Researcher: The target is a TlpA family protein disulfide reductase from a Marinimicrobia bacterium: MLDSGPVLIDFWALWCAPCMKAMRHLDDLQEKYRDQGLTVLGINLDTERSRSKVRSYIRSKGYGFTVALDPSQESYRRLNGTAMPFTLLVNSTGKIVYRHSGYMPGDEKILESEIQSIITSQERLQ

The starting binder is a 64-residue minibinder: MKEIYEKIFKKVLEEIEKRKIKDRKGKLKVLEKYTKEEFKGLDPEKAAVFYVILAALFEQKLDD

This is the structural model for those sequences.
């Protein structure tokens, strides 16, 4: 069982323009819900050669969520990623409760509703 | 879960130092090895989720 609240995992790459729009909302969610246990992980799928560019991009945007690189893309494939951005919401038991590919305006509100649902359910589960 | 996380990282760091592994890719391969051992028999999807989380946290630790 995970030690704390929900984990939001987002797979992205520098060449993925919709990812860039989605990540602004991920940072907003991280700030709003981190004190209620939300952890946000941005998993970058660019090659290792791009590590410095990826880090510079995140720093220039001022995003506060955790970013890690997965240049082999093994995790993305094992989790059946098919399009980017690929977003997973994982509850405290390790279950994927939200899985979404792509980004359209409004998706962030659906994702926020799912986060709120997990937080409420965790308060009731003992 | 914090205890399992710390257990895995302890084993990983010990092997990295013993084998003098310097590159990030090599360090992450060691992490993958011990993660697979710890979560052997767990549902493959949950194991993949746990690995992604641990790898992200491990990389953050390396950057500190």
């Amino acid at each position: 069982m995970l030690d704390s609240g929900p984990v939001l995992i987002d797979f992205w790459a520098l060449w993925c323009a919709p990812c860039m729009k989605a990540m602004r909302h991920l940072d907003d969610l991280q700030e709003k819900y981190r004190d209620q246990g939300l952890t946000v992980l941005g998993i970058n799928l660019d090659t290792e050669r791009s590590r410095s560019k990826v880090r510079s991009y995140i720093r220039s945007k001022g995003y506060g969520f955790t970013v890690a690189l997965d240049p082999s893309q093994e995790s993305y494939r094992r989790l059946n990623g098919t399009a980017m951005p690929f977003t997973l919401l994982v509850n405290s038991t390790g279950k994927i409760v939200y899985r979404h590919s792509g980004y359209m305006p409004g998706d962030e509100k659906i994702l926020e509703s799912e986060i709120q649902s997990i937080i409420t359910s965790q308060e009731r589960l003992q | 879960m914090k205890e399992i996380y710390e257990k895995i990282f302890k084993k990983v760091l010990e092997e990295i130092e013993k084998r003098k592994i310097k590159d990030r890719k090599g360090k992450l391969k060691v992490l993958e090895k011990y993660t697979k051992e710890e979560f052997k028999g767990l549902d493959p999807e949950k194991a993949a989720v746990f690995y992604v989380i641990l790898a992200a946290l491990f990389e953050q630790k390396l950057d500190d």

Where do they meet?

Modeller: The binder's third helix lies across target strands bearing I9, L41, I43, A68 and V90, bordered by target R51, R55, R78 and R99. The structures and binding effects we discuss are all computed, not measured. Each mutant is compared with the parent sequence, the best design up to that point.

Researcher: My colleague expects E to Q at position 59 to weaken binding. Is that true?

Modeller: No, predicted binding is stronger, and this becomes the parent sequence. Binder E59 forms a salt bridge with target R51, touches A68 and hydrogen-bonds to the L69 backbone. Q59 gives up the bridge, keeps the rest and also nestles against L69. A neutral amide may suit these nonpolar neighbours better.

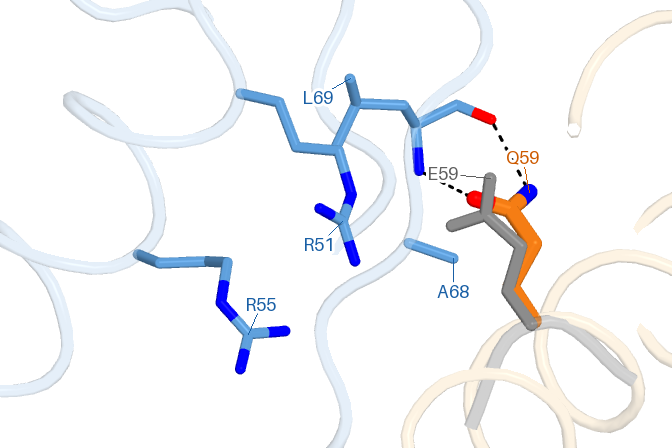
E to Q at position 59 near target R51, R55, A68 and L69, with the old side chain gray, the new one orange and target residues blue. Only one of the repeated predictions is pictured each time, with dashes for its possible hydrogen bonds; the text follows the consensus of the predictions, so the two can differ.

Researcher: What's the verdict on E to R at position 45?

Modeller: Unfavorable: weaker predicted binding. Both side chains rest against target I96, but binder E45 pairs with target R99, whereas arginine brings a like charge close to it. Attraction probably turns into repulsion.

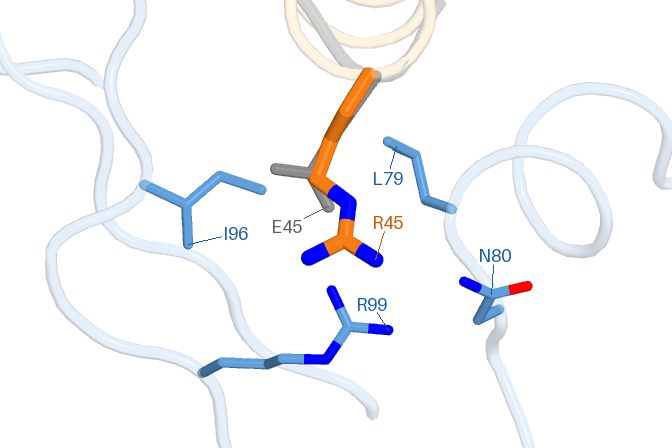
E to R at position 45, near target I96 and R99.

Researcher: Is K to P at position 2 an upgrade?

Modeller: More of a predicted sidegrade, so it isn't kept. A backbone hydrogen bond to target D3 gives way to a glancing contact with L2, and binder E6 reaches target M1. Little seems to depend on that bond.

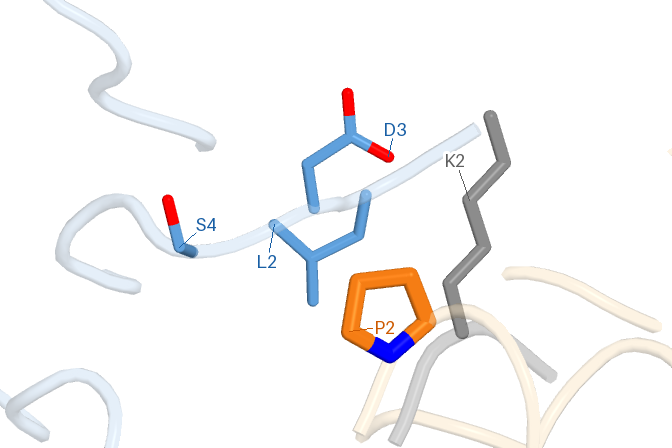
K to P at position 2, near target L2, D3 and S4.

Researcher: Would E to L at position 32 with Q to S at position 60 bind more poorly, as my colleague thinks?

Modeller: Yes, the prediction agrees. Binder L32 removes a like charge near target E74 but finds no lasting partner. Binder Q60 lies against target T66 and hydrogen-bonds to it, while the shorter serine hardly reaches. That loss could be the cost, though neither change is isolated.

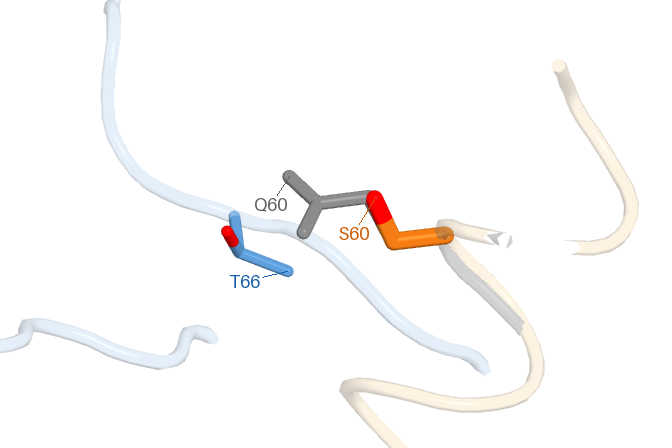
Q to S at position 60, beside target T66.

Researcher: What's the verdict on M to N at position 1, E to D at position 32 and A to M at position 55?

Modeller: Favorable: stronger predicted binding, and all three enter the parent sequence. Binder position 1 grazes target D3 either way. Binder D32 trades the like charge near target E74 for a salt bridge with R78. Binder M55 reaches target I43 and D70, where alanine makes no lasting contact. Better charge pairing and a better-filled interface could both contribute.

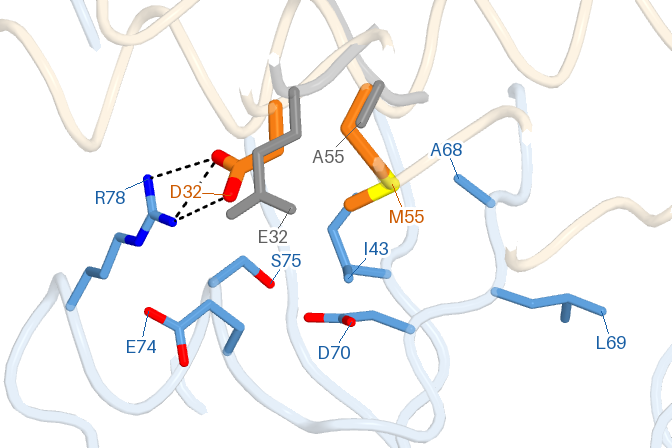
A to M at position 55 and E to D at position 32, near target I43, D70, E74 and R78.

Researcher: Is Y to D at position 51, Q to Y at position 59 and D to W at position 63 an upgrade?

Modeller: No, a predicted downgrade. Binder D51 replaces tyrosine's contacts at target S75 and R78 with a salt bridge to R78, while binder D32 loses its own. Binder Y59 still touches target A68 and L69 but lacks the backbone hydrogen bond. Binder W63 leans against target R55 without aspartate's charge pairing. The lost polar links may outweigh the added bulk.

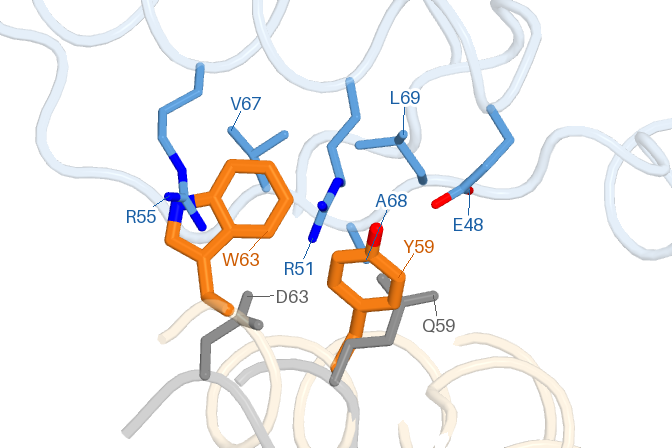
Q to Y at position 59 and D to W at position 63, near target R55, A68 and L69.

Researcher: My colleague suspects A to D at position 48 with Y to R at position 51 weakens binding. Your opinion?

Modeller: It is predicted to bind more strongly, and both changes join the parent sequence. Binder D48 keeps alanine's contacts with target R78 and L79 and takes over the R78 salt bridge from binder D32. Binder R51 loses tyrosine's packing and sits near target R78, a like charge. The new bridge may compensate, but the changes can't be credited separately.

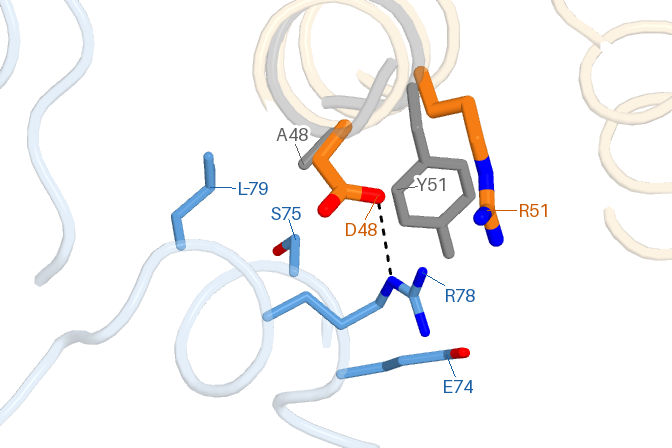
A to D at position 48 and Y to R at position 51, near target S75, R78 and L79.

Researcher: What's the verdict on R to Y at position 51, A to V at position 56 and L to Y at position 57?

Modeller: Unfavorable: modelled binding weakens. Binder Y51 lies against target R78 without the repulsion, and binder Y57 skims target L2 and T39 instead of L41. Binder V56 extends alanine's L41 contact to target I43 and A68, but binder V52 loses target F11 and I43. Extra bulk may unseat the helix.

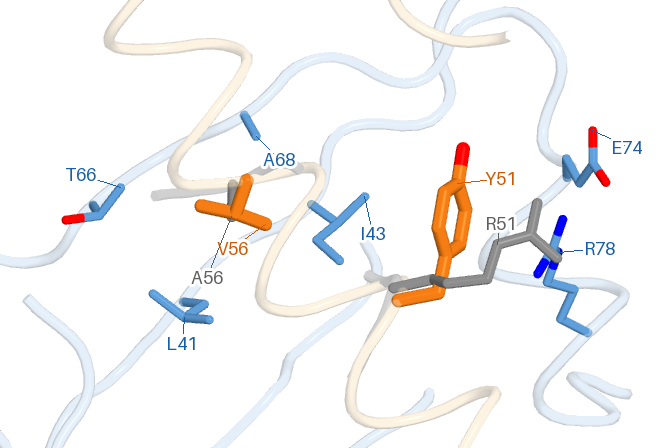
A to V at position 56 and R to Y at position 51, near target L41, I43, A68 and R78.

Researcher: Is R to V at position 24, M to Q at position 55 and Q to M at position 60 an upgrade?

Modeller: No, a downgrade in the predictions. Binder V24 drops the repulsion with target R51 and R55 and meets target E48, including a backbone hydrogen bond. However, binder Q55 exchanges contact with target I43 and D70 for a hydrogen bond to S75, and binder M60 touches target T66 without hydrogen-bonding. Either loss could matter.

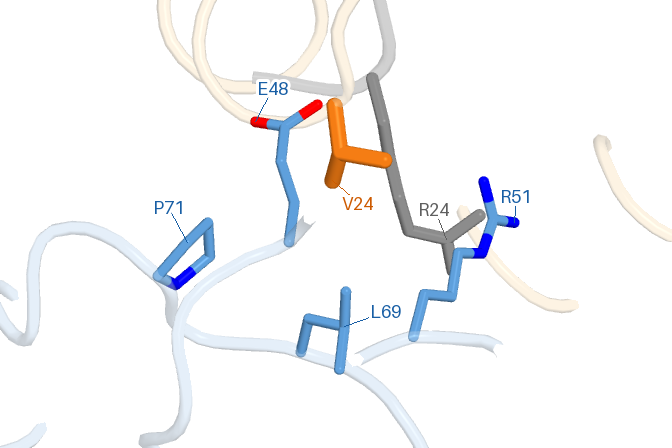
R to V at position 24, with the old binder laid onto the new pose, near target E48, R51, L69 and P71.

Researcher: Does E to L at position 45, K to Y at position 46 and D to E at position 63 bind more poorly, as my colleague suspects?

Modeller: Yes, that is the prediction. Binder L45 keeps target I96 but cannot pair with R99. Binder Y46 lies along target G94 and K95, losing lysine's hydrogen bond to the T93 backbone. Binder E63 preserves the salt bridge with target R55, so the other changes are likelier causes.

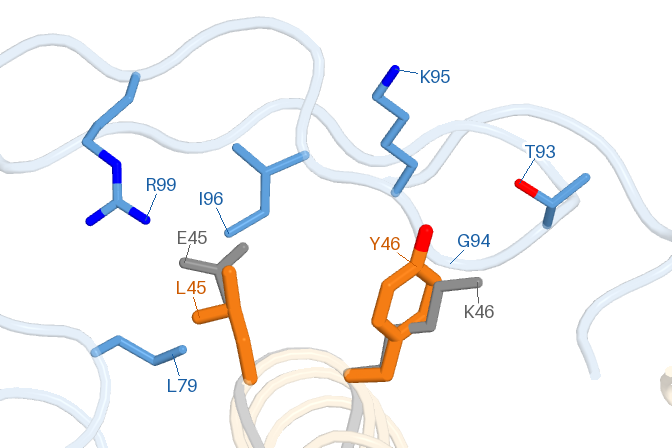
K to Y at position 46 and E to L at position 45, near target T93, G94, I96 and R99.

Researcher: What's the verdict on L to Y at position 57 alone?

Modeller: Unfavorable: weaker computed binding. Leucine only brushes target L41, while tyrosine settles against target M1 and L2. Binder V52 swaps target F11 for I9, hinting at a shift, but the contacts don't clearly explain the loss.

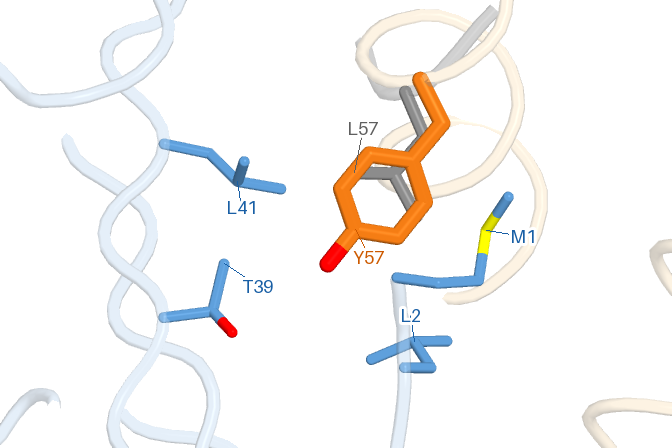
L to Y at position 57, near target M1, L2, T39 and L41.

Researcher: Is V to A at position 52 with L to Y at position 57 an upgrade?

Modeller: No, a large predicted downgrade. Binder V52 fits against target F11, I43 and S75, whereas alanine scarcely reaches the latter two. Binder Y57 again meets target M1. Since the tyrosine alone costs less, the extra damage probably comes from leaving a hydrophobic hollow underfilled.

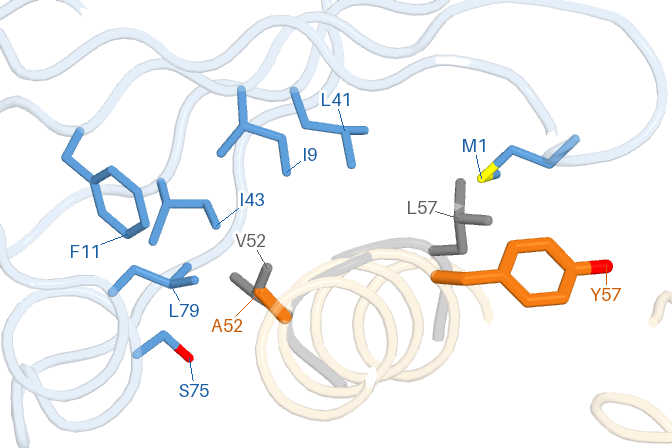
V to A at position 52 and L to Y at position 57, near target M1, F11, I43 and S75.

Researcher: My colleague expects weaker binding from K to Q at position 46 with D to Q at position 64. Is that so?

Modeller: No, predicted binding is comparable, and the parent sequence stays. Binder Q46 loses contact with target G94 but retains the hydrogen bond to the T93 backbone, so a neutral donor seems sufficient. Neither residue at binder position 64 holds onto the target.

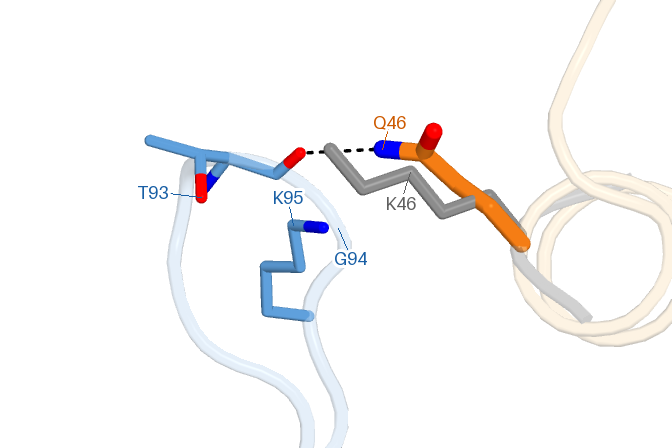
K to Q at position 46, near target T93, G94 and K95.

Researcher: What's the verdict on K to P at position 46 with L to M at position 57?

Modeller: Unfavorable: binding is expected to weaken. Binder P46 loses both target T93 and G94, while binder M57 moves from target L41 to M1. Proline cannot donate a hydrogen bond and may distort the helix, though methionine could share the blame.

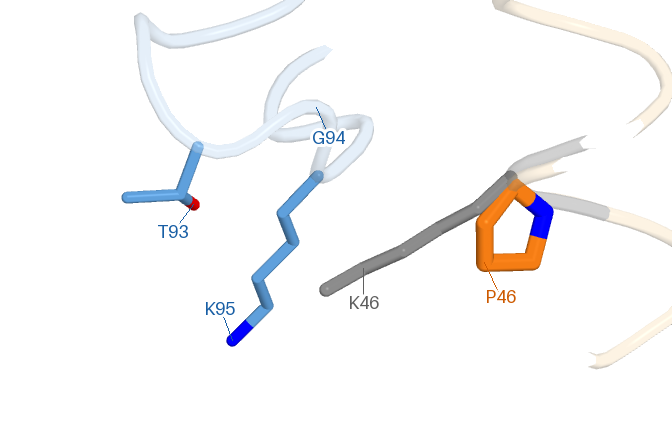
K to P at position 46, near target T93, G94 and K95.

Researcher: Is V to E at position 49 an upgrade?

Modeller: No, predicted binding is far worse. Binder V49 tucks against target V90 and I96, and with glutamate the complex can't be modelled with confidence. Burying a charge on that nonpolar patch is probably too costly.

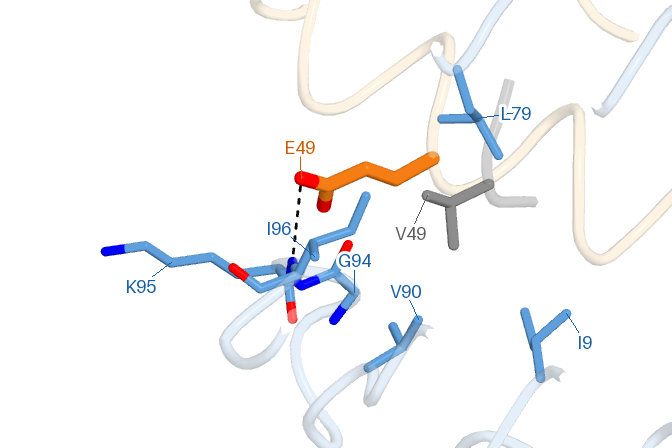
V to E at position 49, near target I9, L79, V90 and I96.

Researcher: Would V to T at position 49 with A to V at position 56 bind more poorly, as my colleague believes?

Modeller: Yes, far more poorly in the prediction. Binder T49 keeps target V90 but loses I96. Binder V56 again spreads from target L41 to I43 and A68, while binder V52 loses target F11 and I43. A hydroxyl on a nonpolar patch and crowding along the helix may both hurt.

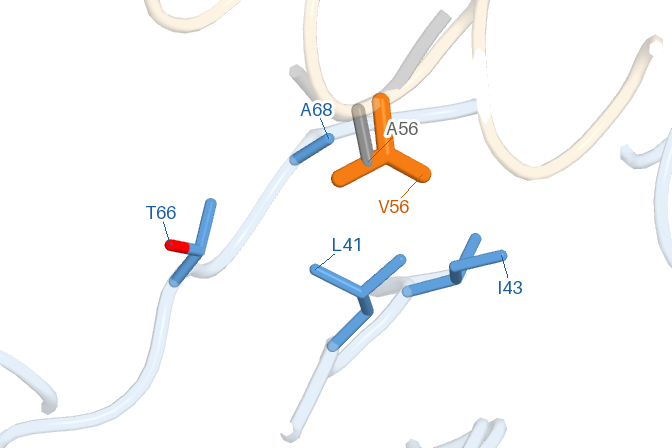
A to V at position 56, near target L41, I43, T66 and A68.

Researcher: What's the verdict on A to V at position 56 with D to Q at position 64?

Modeller: Unfavorable: weaker predicted binding. Binder V56 adds target A68 to its L41 contact, and binder V52 again loses target F11. Binder Q64 stays clear of the target and appeared in a neutral mutant, so crowding by valine is the likely cause. The milder loss here also implicates T49 in the previous mutant.

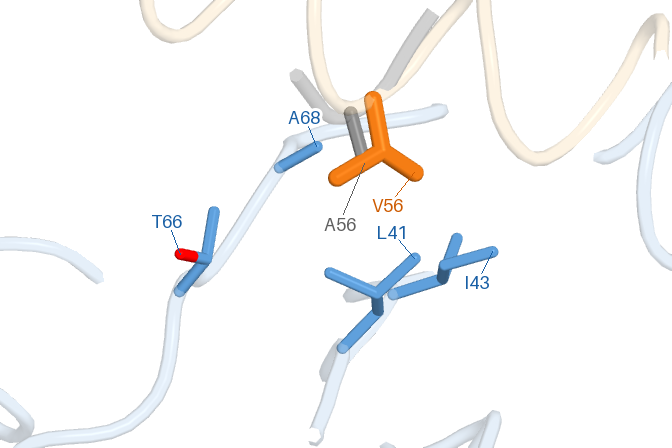
A to V at position 56, beside target L41, I43, T66 and A68.

Researcher: Is D to S at position 43 an upgrade?

Modeller: No, a predicted sidegrade, and it isn't kept. This binder loop position makes no persistent target contact with either side chain, which probably explains the indifference.

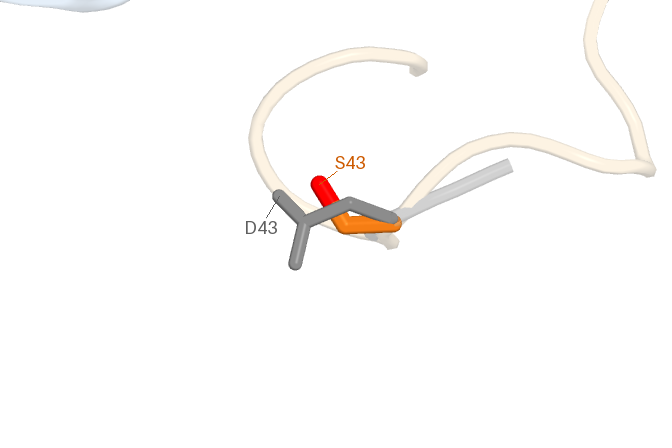
D to S at position 43, with no target residue close enough to draw.

Researcher: My colleague thinks E to D at position 45, F to M at position 50 and Q to L at position 59 weakens binding. Do you agree?

Modeller: Yes, predicted binding falls sharply. The shorter binder D45 loses target I96 and R99, and binder M50 loses phenylalanine's contacts with target L2 and G94. Binder L59 keeps target A68 but loses L69 and its backbone hydrogen bond. Binder V52 also slips off target F11 and I43. The losses probably accumulate.

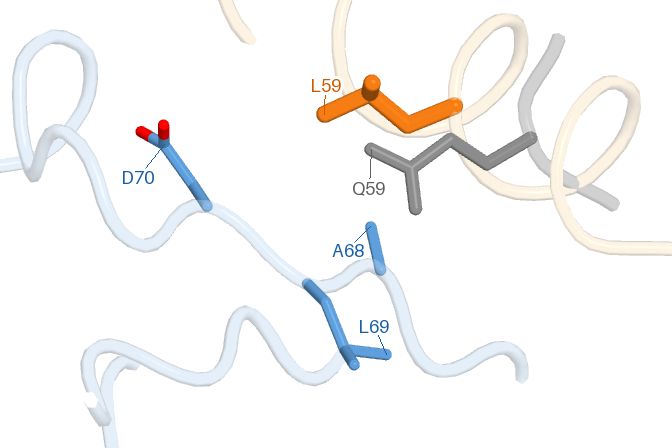
Q to L at position 59, near target A68, L69 and D70.

Researcher: Which design is best overall?

Modeller: The current parent sequence: NKEIYEKIFKKVLEEIEKRKIKDRKGKLKVLDKYTKEEFKGLDPEKADVFRVILMALFQQKLDD

It carries M to N at position 1, E to D at position 32, A to D at position 48, Y to R at position 51, A to M at position 55 and E to Q at position 59. It is predicted to bind far better than the start, with a confidently modelled interface.

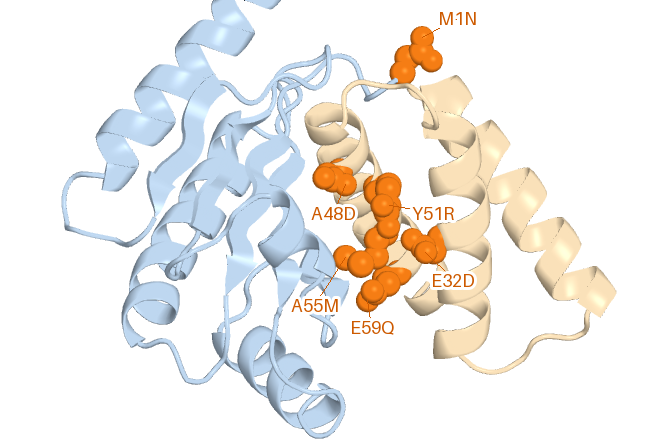
The whole final complex, target pale blue and binder pale orange, with side chains that differ from the start as orange spheres.

Researcher: So what does this target want from a binder?

Modeller: The predictions favor a helix with a closely fitted nonpolar face: binder V49 against target V90 and I96, V52 against target F11 and I43, and a small A56 over target L41. Binder F50, I53 and M55 extend that face, though their individual contributions are untested.

Around it, they favor acids at binder positions 45, 48 and 63, facing target R99, R78 and R55 respectively, with glutamate's reach apparently useful at 45. Hydrogen-bonding side chains suit binder positions 46, 59 and 60: lysine or glutamine for the target T93 backbone, and glutamines for the L69 backbone and T66. Some of these preferences rest on combined changes.

They disfavor a charged or polar residue at binder position 49, shrinking 52, enlarging 56, tyrosine at 57 and a positive charge at 45. Added contacts alone don't ensure better predicted binding, especially when binder V52 shifts out of place.